# Covering a greasy patch with polar edges: a nanobody on a lipocalin-like protein

How does a small protein hold on to a surface that is oily in the middle and polar around the rim? The target here, a lipocalin-like domain-containing protein from Salinimicrobium, poses that problem. Tryptophan, leucine, valine and phenylalanine side chains make up much of the site, while nearby strands and loops expose backbone groups that can form hydrogen bonds. A binder has to cover the first without leaving the second unpaired.

The binder is a nanobody, a single antibody domain that makes contact mainly through three loops, CDR1, CDR2 and CDR3. All structures and binding outcomes here are computer predictions; nothing has been tested in the lab.

Target sequence: MKKYLLLLAAFGLFLFSSCSEDDDGGETENSIVATWQLTAVNPTIPGWDLSACDENPEITFSTNGSADWTLYDSENNCAAVSSTGDWVKNSDGTYTITIPDVGEFDGTVNFSGANKFTFNTSVQTFPVVLTFEK

Starting nanobody: EVQLVESGGGLVQPGGSLRLSCAASGRTFFILAMGWFRQAPGQEREFVALIRFIYSITDYSDSAKGRFTISRDNAKNTVYLQMNSLKPEDTGVYFCAADTNNLLTFNYWGQGTQVTVSS

Folding the sequences together gives this model.
Amino acid sequence: MKKYLLLLAAFGLFLFSSCSEDDDGGETENSIVATWQLTAVNPTIPGWDLSACDENPEITFSTNGSADWTLYDSENNCAAVSSTGDWVKNSDGTYTITIPDVGEFDGTVNFSGANKFTFNTSVQTFPVVLTFEK
Amino acid sequence: EVQLVESGGGLVQPGGSLRLSCAASGRTFFILAMGWFRQAPGQEREFVALIRFIYSITDYSDSAKGRFTISRDNAKNTVYLQMNSLKPEDTGVYFCAADTNNLLTFNYWGQGTQVTVSS
């Protein structure tokens, strides 16, 4: 027996404000559009053990709004498992990342240079920081 | 997909105890919470207890508080429900559920285990 309580997410405007293709030498904006490895989850979530396989989970954000996730299943010889979701940069500057059968994660992106960012989100109301690196 | 297998149900007298187990397998990486629900004949399925995997935060229904304890084996994707001081009204099928979607909607379910409390 399944009960859905859908809160109205009435944000129907899909906004891409990242200019990852701009290589002008002026004020340079970093972009999440790339392939990134998930290198840290803080605090540790017991289902999300990054040390169980040699490969870190990966996510590729594309300009068309897709978010392609690859993880390595430690219970199946670290075989790659892939899933395709969506991402959007919201008008308030936050990001929403949606992965089918995993969830929807709202948060802020903070870059540490061009090759690293943190995603400050929440999991079931608790603050969680994900670290992504190229 | 996630698979959930419950065990530990049975017949017990009022005042007795049972310990239910739920083992998760398959694509368990994204399990964020697990819980127990129960259903008596002719009634809606009702919440009993949950444990959120971040900080191991537990929550209980009013009927379960003080009598039931949910716990998790930190090394495995297994949760337990220790049920003490059982009453005939605790009779029902107990379902394990898992949440992977960050909404506490519990999108995976086991087949259930029967608990019968009667003299």

Residues are numbered sequentially along each chain. In the starting model, CDR1 lies over the target's Trp48 and Leu71, CDR2 rests on Pro43 and Phe126, and CDR3 forms hydrogen bonds around Gln124 and Val102. Each round below changes the running best, meaning the most favorable design so far.

## 1. Asp99 in CDR3

Q: What happens when p.Asp99Ser swaps a charged side chain for a small, neutral one that can still hydrogen-bond?

A: Predicted binding is improved, and Ser99 joins the running best. Asp99 hydrogen-bonds to the target's Gln124, and Ser99 does too. Nearby, the binder's Asn101 trades a backbone pairing with target Val102 for a backbone hydrogen bond to Gln124. A likely reason is that the neutral Gln124 needs a polar partner but not a charged one.

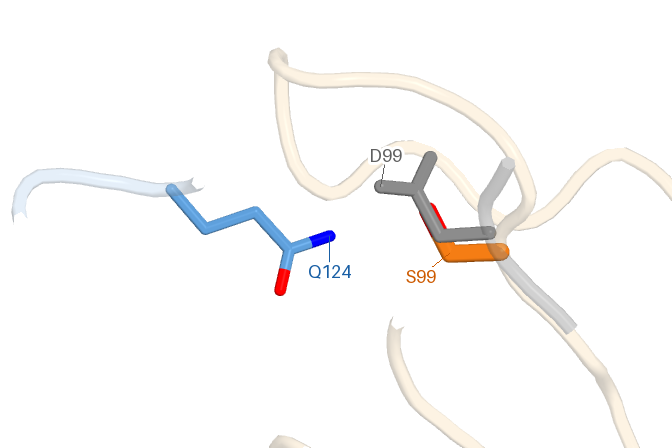
Close-up of p.Asp99Ser beside target Gln124, with the old side chain in gray, the new one in orange and the target in blue. In every panel, a dashed line is a polar contact in that particular model; some don't hold up in repeat predictions, and the text doesn't count them.

## 2. Asn102 in CDR3

Q: Asn102 carries an amide. Can the shorter hydroxyl of p.Asn102Ser do its job?

A: The calculation disfavors this mutation, so the running best keeps Asn102. The Asn102 side chain hydrogen-bonds to the target backbone at Glu104, Ser122 and Gln124, and packs against Phe105 and Val123. Ser102 keeps only the Glu104 bond and the Phe105 contact from that set. Its smaller side chain probably reaches too little of the target backbone.

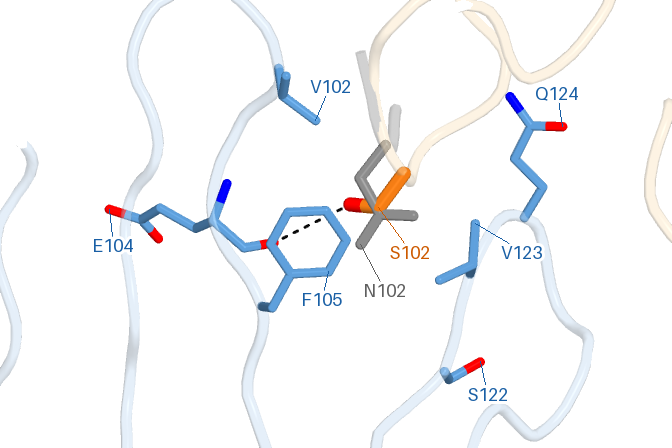
Close-up of p.Asn102Ser near target Val102, Glu104, Phe105, Ser122, Val123 and Gln124.

## 3. Leu32 in CDR1

Q: Both side chains are greasy, but one is a flat ring. How does p.Leu32Phe compare?

A: It is favored by the calculation and carried forward. Leu32 packs against the target's Trp48, Val123 and Gln124; Phe32 holds all three and adds Val102. The larger aromatic side chain plausibly covers more of this greasy surface, even though the binder's Asn102 gives up its contact with Val123.

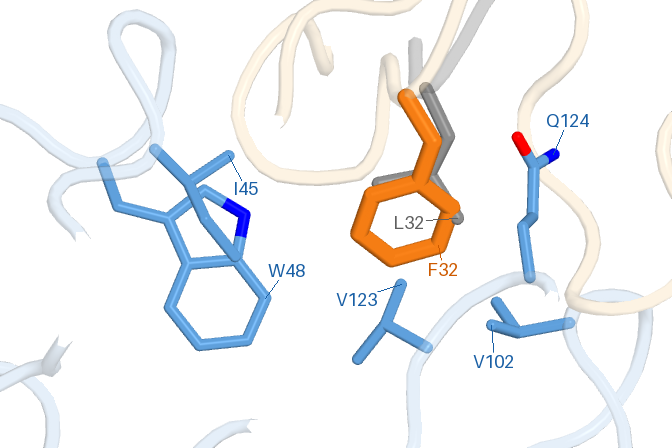
Close-up of p.Leu32Phe near target Ile45, Trp48, Val102, Val123 and Gln124.

## 4. Phe30 in CDR1

Q: What does p.Phe30Asn do, putting a polar amide in place of an aromatic ring?

A: Predicted binding is reduced, and Phe30 stays. Phe30 touches the target's Trp48, Leu71, Ile99 and Val102, whereas Asn30 keeps only Val102. A small polar side chain is probably a poor substitute for a ring among such greasy neighbors.

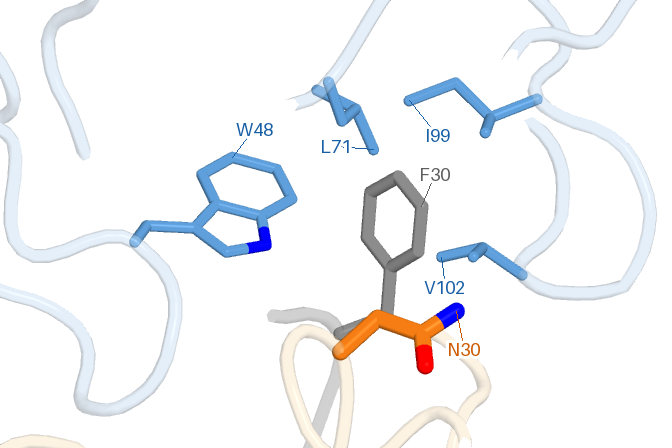
Close-up of p.Phe30Asn near target Trp48, Leu71, Ile99 and Val102.

## 5. Phe32 in CDR1 and Asn101 in CDR3

Q: Two mutations arrive together: p.Phe32Tyr adds a hydroxyl to a ring, and p.Asn101Ser shortens a polar side chain. What is their joint effect?

A: Predicted binding is strongly reduced, and neither is kept. In the running best, Phe32 packs on target Trp48, Val102, Val123 and Gln124, while Asn101 touches Val102 and bonds to Gln124 through its backbone. The model finds no reliable placement for the double mutant, so there are no new contacts to compare. The added hydroxyl may sit badly in a greasy setting, but the pair cannot be untangled.

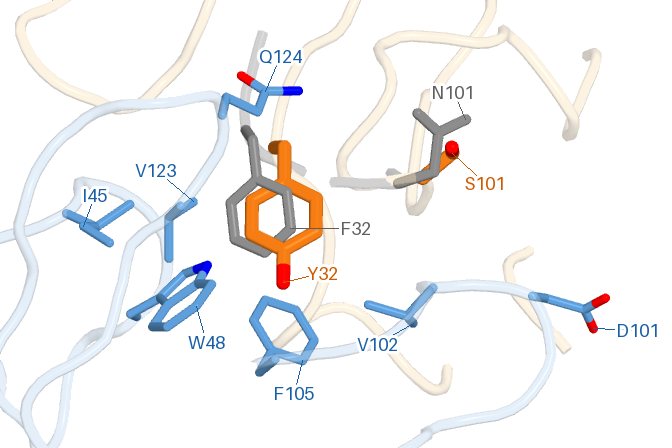
Close-up of p.Phe32Tyr and p.Asn101Ser, with target residues including Trp48, Val102, Val123 and Gln124.

## 6. Tyr55 in CDR2 and Ser99 in CDR3

Q: What if p.Tyr55Met replaces a ring with a flexible chain while p.Ser99Ala removes a hydroxyl?

A: The calculation strongly disfavors the pair, and the running best is unchanged. Tyr55 packs on the target's Pro43 and Phe126, and Ser99 hydrogen-bonds to Gln124. The variant has no trustworthy pose. Alanine's side chain cannot make that hydrogen bond, which may contribute, but the share owed to each mutation is unknown.

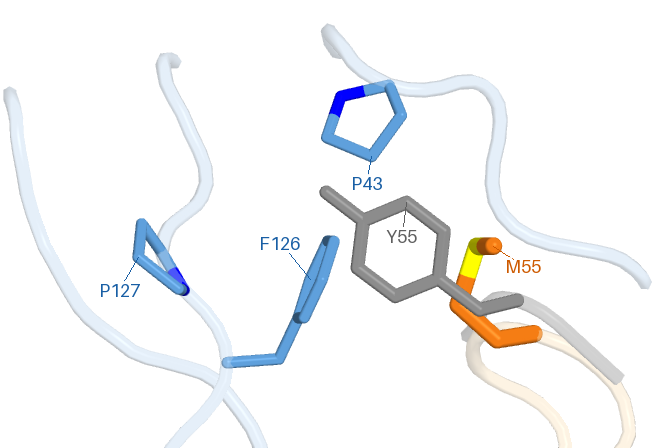
Close-up of p.Tyr55Met near target Pro43, Phe126 and Pro127.

## 7. Gly26 in CDR1

Q: Gly26 has no side chain beyond a hydrogen. What does p.Gly26Leu bring?

A: Predicted binding is reduced, so Gly26 remains. It lies at the margin, only just within reach of the target's Asp73 and Glu75, and Leu26 comes near Asp73 alone. The neighboring Arg27 also loses its contact with target Val81. A greasy side chain has little to gain beside acidic residues, though these sparse contacts explain the result only in part.

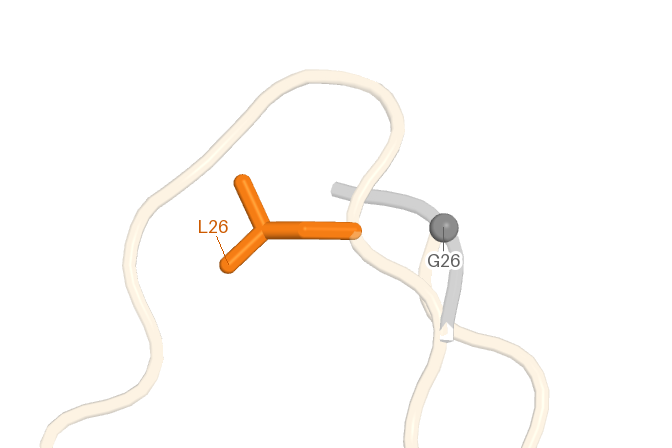
Close-up of p.Gly26Leu, where no target residue is close enough to be drawn.

## 8. Ile54 in CDR2 and Leu103 in CDR3

Q: How does the model respond to p.Ile54Arg, which introduces a positive charge, together with p.Leu103Val, a slight trim?

A: Predicted binding falls sharply, and both mutations are dropped. Ile54 packs on the target's Ile45, Val123 and Phe126, while Leu103 has only a marginal contact with Gln124. No dependable pose emerges for the variant. Placing a charge among greasy residues is a plausible culprit, but the two changes were not tested apart.

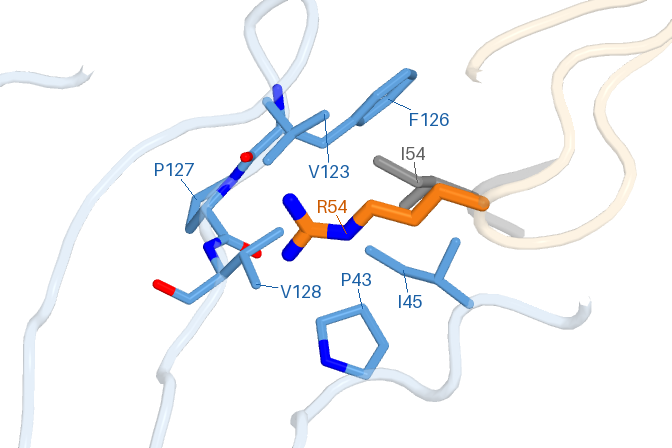
Close-up of p.Ile54Arg laid onto the earlier design's pose, near target Pro43, Ile45, Val123 and Phe126.

## 9. Phe29 in CDR1

Q: What follows from p.Phe29Trp, one aromatic side chain exchanged for a larger one?

A: The calculation favors it, and Trp29 enters the running best. Phe29 packs on the target's Trp48, Pro57 and Leu71. Trp29 keeps Leu71 and the backbone hydrogen bond to Trp48, but exchanges its other contacts for Asp73 and Val81. The wider ring system may simply offer more surface; because contacts are both won and lost, the explanation is incomplete.

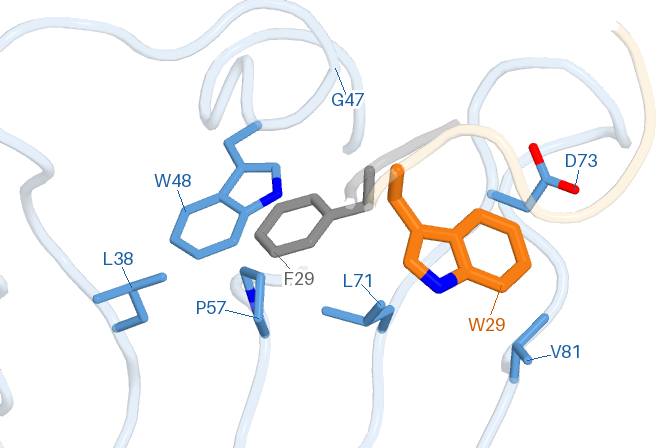
Close-up of p.Phe29Trp near target Trp48, Pro57, Leu71, Asp73 and Val81.

## 10. Asn102 in CDR3, revisited

Q: The surroundings now include Phe32 and Trp29. How does p.Asn102Ser fare in this setting?

A: Predicted binding is again reduced, and Asn102 stays. Its side chain bonds to the target backbone at Glu104 and Gln124; that of Ser102 retains only the Glu104 bond. Extra backbone hydrogen bonds to Gln124 appear, from residues 102 and 103 of the binder, yet they do not rescue the score. The shorter side chain's reach again seems the likeliest limit.

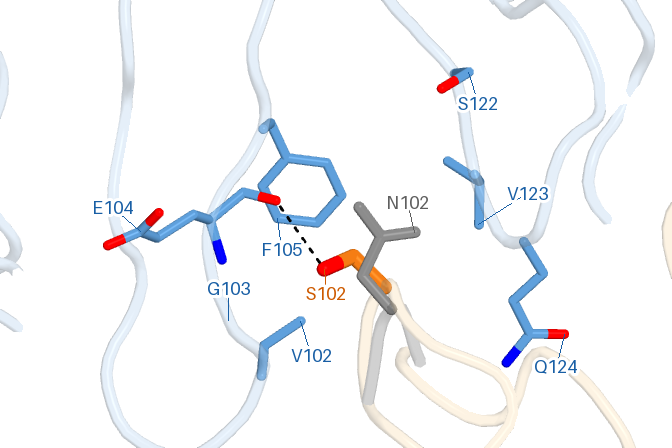
Close-up of p.Asn102Ser near target Val102, Glu104, Phe105, Ser122, Val123 and Gln124.

## 11. Ile54 in CDR2, revisited

Q: Would a polar but uncharged side chain suit this spot, as in p.Ile54Gln?

A: This one is disfavored by the calculation, and Ile54 is retained. Gln54 gains a hydrogen bond to the target backbone at Thr44 and still touches Phe126, but it loses Ile45 and Val123. Exchanging greasy contact for one polar bond appears to be a poor bargain here.

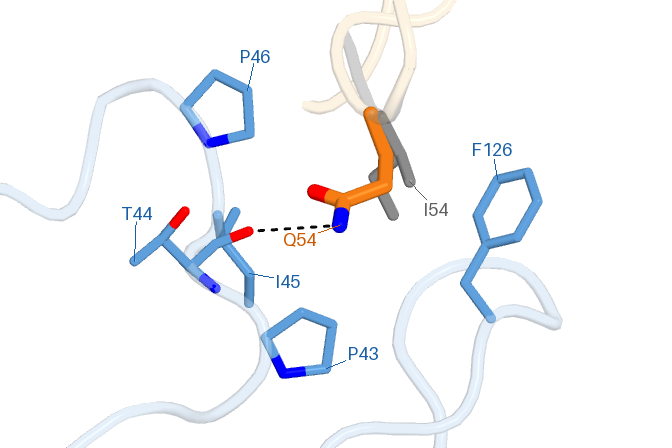
Close-up of p.Ile54Gln with the old binder laid onto the new pose, near target Pro43, Thr44, Ile45 and Phe126.

## 12. Asn102 in CDR3, with a ring

Q: If size matters at this position, what does the much larger p.Asn102Tyr do?

A: Predicted binding is strongly reduced, and the running best stands. Asn102 combines side-chain bonds to the backbone of target Glu104 and Gln124 with packing on Phe105. The tyrosine variant yields no pose worth trusting. It lacks the amide and is far bulkier, and either difference could be to blame.

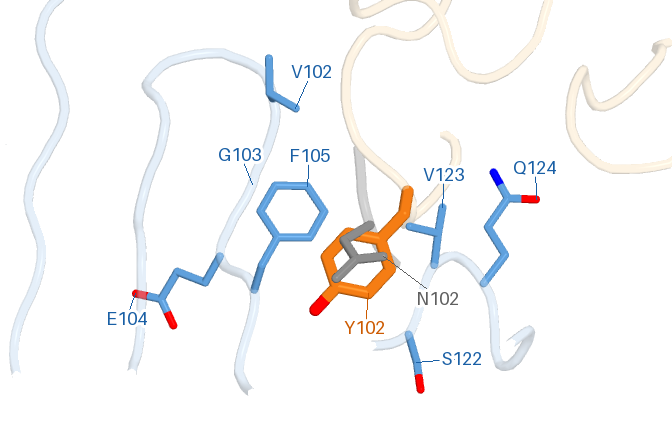
Close-up of p.Asn102Tyr near target Val102, Glu104, Phe105, Ser122 and Gln124.

## 13. Phe53 in CDR2

Q: What does p.Phe53Leu change, when both side chains are greasy but only one is aromatic?

A: Predicted binding is essentially unchanged, and the running best keeps Phe53. Either side chain packs on the target's Pro46. The binder's Ile54 loses its contact with Phe126, without a noticeable penalty. A greasy side chain of either shape seems enough here.

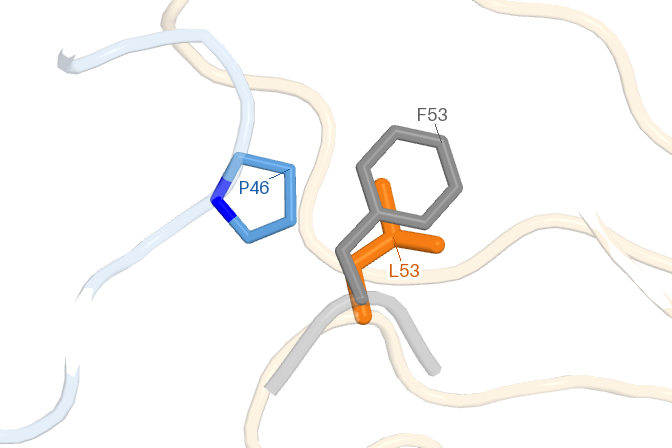
Close-up of p.Phe53Leu near target Pro46.

## 14. Phe30 in CDR1 and Asn102 in CDR3

Q: How do p.Phe30Ile, which stays greasy but loses the ring, and p.Asn102Ala, which loses the amide, behave together?

A: The pair is strongly disfavored, and neither mutation is adopted. Phe30 packs on the target's Trp48, Ile99 and Val102, and Asn102 supplies hydrogen bonds to the target backbone. The model cannot place the variant with confidence. Alanine's side chain cannot form those bonds, a probable handicap, but the effect of isoleucine remains unknown.

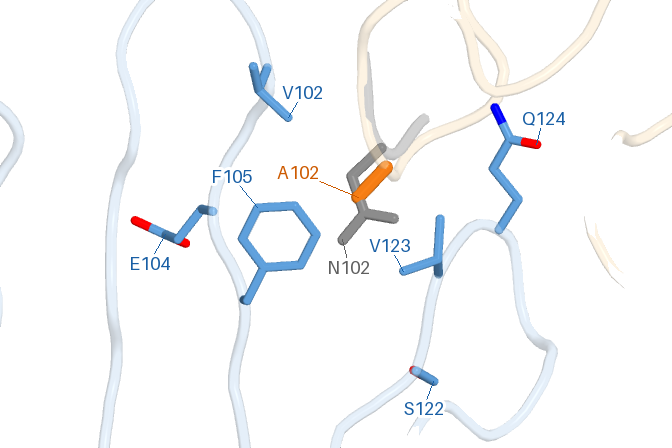
Close-up of p.Asn102Ala near target Val102, Glu104, Phe105, Ser122 and Gln124.

## 15. Phe30 in CDR1, revisited

Q: With Trp29 now next door, what is the effect of p.Phe30Asn?

A: Predicted binding is reduced, and Phe30 stays in place. Asn30 loses the target's Trp48 and Ile99, keeping Val102. Trp29 picks up Val102 but lets go of Asp73. As before, a polar side chain probably cannot replace the greasy cover of the ring.

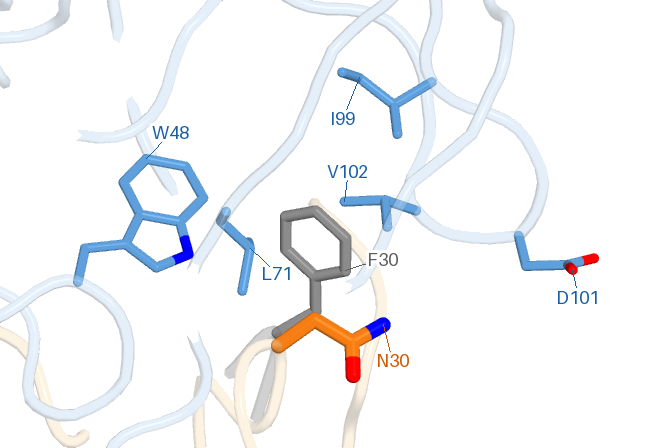
Close-up of p.Phe30Asn near target Trp48, Leu71, Ile99, Asp101 and Val102.

## 16. Arg27 in CDR1 and Thr100 in CDR3

Q: What is the combined result of p.Arg27Phe, charge to ring, and p.Thr100Arg, neutral to charged?

A: Predicted binding is improved, and both mutations are carried forward. Arg27 is barely in range of the target's Val81, while Phe27 packs on Trp69, Leu71 and Val81. Residue 100 stays marginal, near Asp101 and Val102, before and after. Trp29 shifts back onto Trp48 and Pro57, losing its backbone bond to Trp48. The new aromatic packing is the clearest visible gain, but the contribution of Arg100 was never isolated.

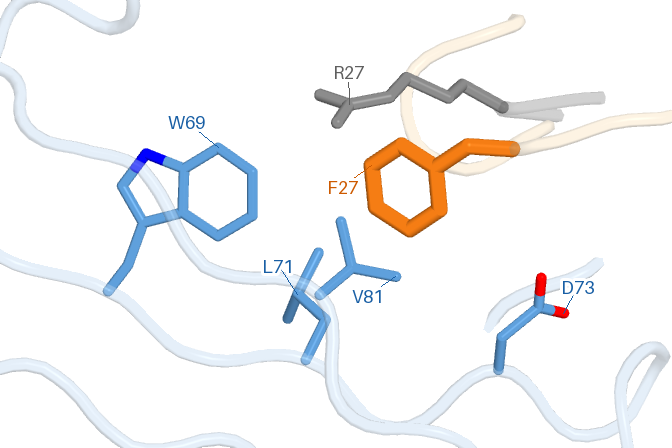
Close-up of p.Arg27Phe near target Trp69, Leu71, Asp73 and Val81.

## The overall best

The last running best is the overall best. It carries p.Arg27Phe, p.Phe29Trp, p.Leu32Phe, p.Asp99Ser and p.Thr100Arg, and its predicted binding is far better than the starting design's. The model places it confidently, though whether it binds in reality is unknown.

Final nanobody: EVQLVESGGGLVQPGGSLRLSCAASGFTWFIFAMGWFRQAPGQEREFVALIRFIYSITDYSDSAKGRFTISRDNAKNTVYLQMNSLKPEDTGVYFCAASRNNLLTFNYWGQGTQVTVSS

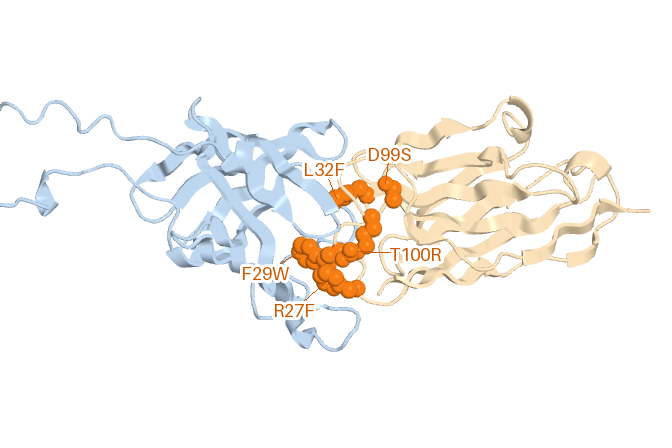
The whole final complex, with the target in pale blue, the binder in pale orange and the side chains that differ from the start as orange spheres.

## What this target wants from a binder

The predictions favor an aromatic CDR1 over the target's greasy center. Phe30 is the best supported, since asparagine is disfavored there twice. Phenylalanine at 32 and tryptophan at 29 each improve the prediction alone; Phe27 does so only alongside Arg100. Tyrosine at 32 remains unresolved, having been tried only in a pair.

In CDR2, position 54 favors a greasy side chain: glutamine is disfavored alone, and arginine fared badly in a pair. Position 53 accepts phenylalanine or leucine. Tyr55 is worth keeping, though the evidence is confounded.

In CDR3, Asn102 looks hard to replace. Serine and tyrosine are each disfavored alone, and alanine fared badly in a pair. Position 99 favors a small, neutral side chain that can hydrogen-bond to Gln124. At the margin, Gly26 is better left small.

Overall, the predictions favor greasy, mostly aromatic cover at the center and well-matched hydrogen bonds at the rim. They advise against polar side chains at 30 and 54, and against giving up the amide at 102.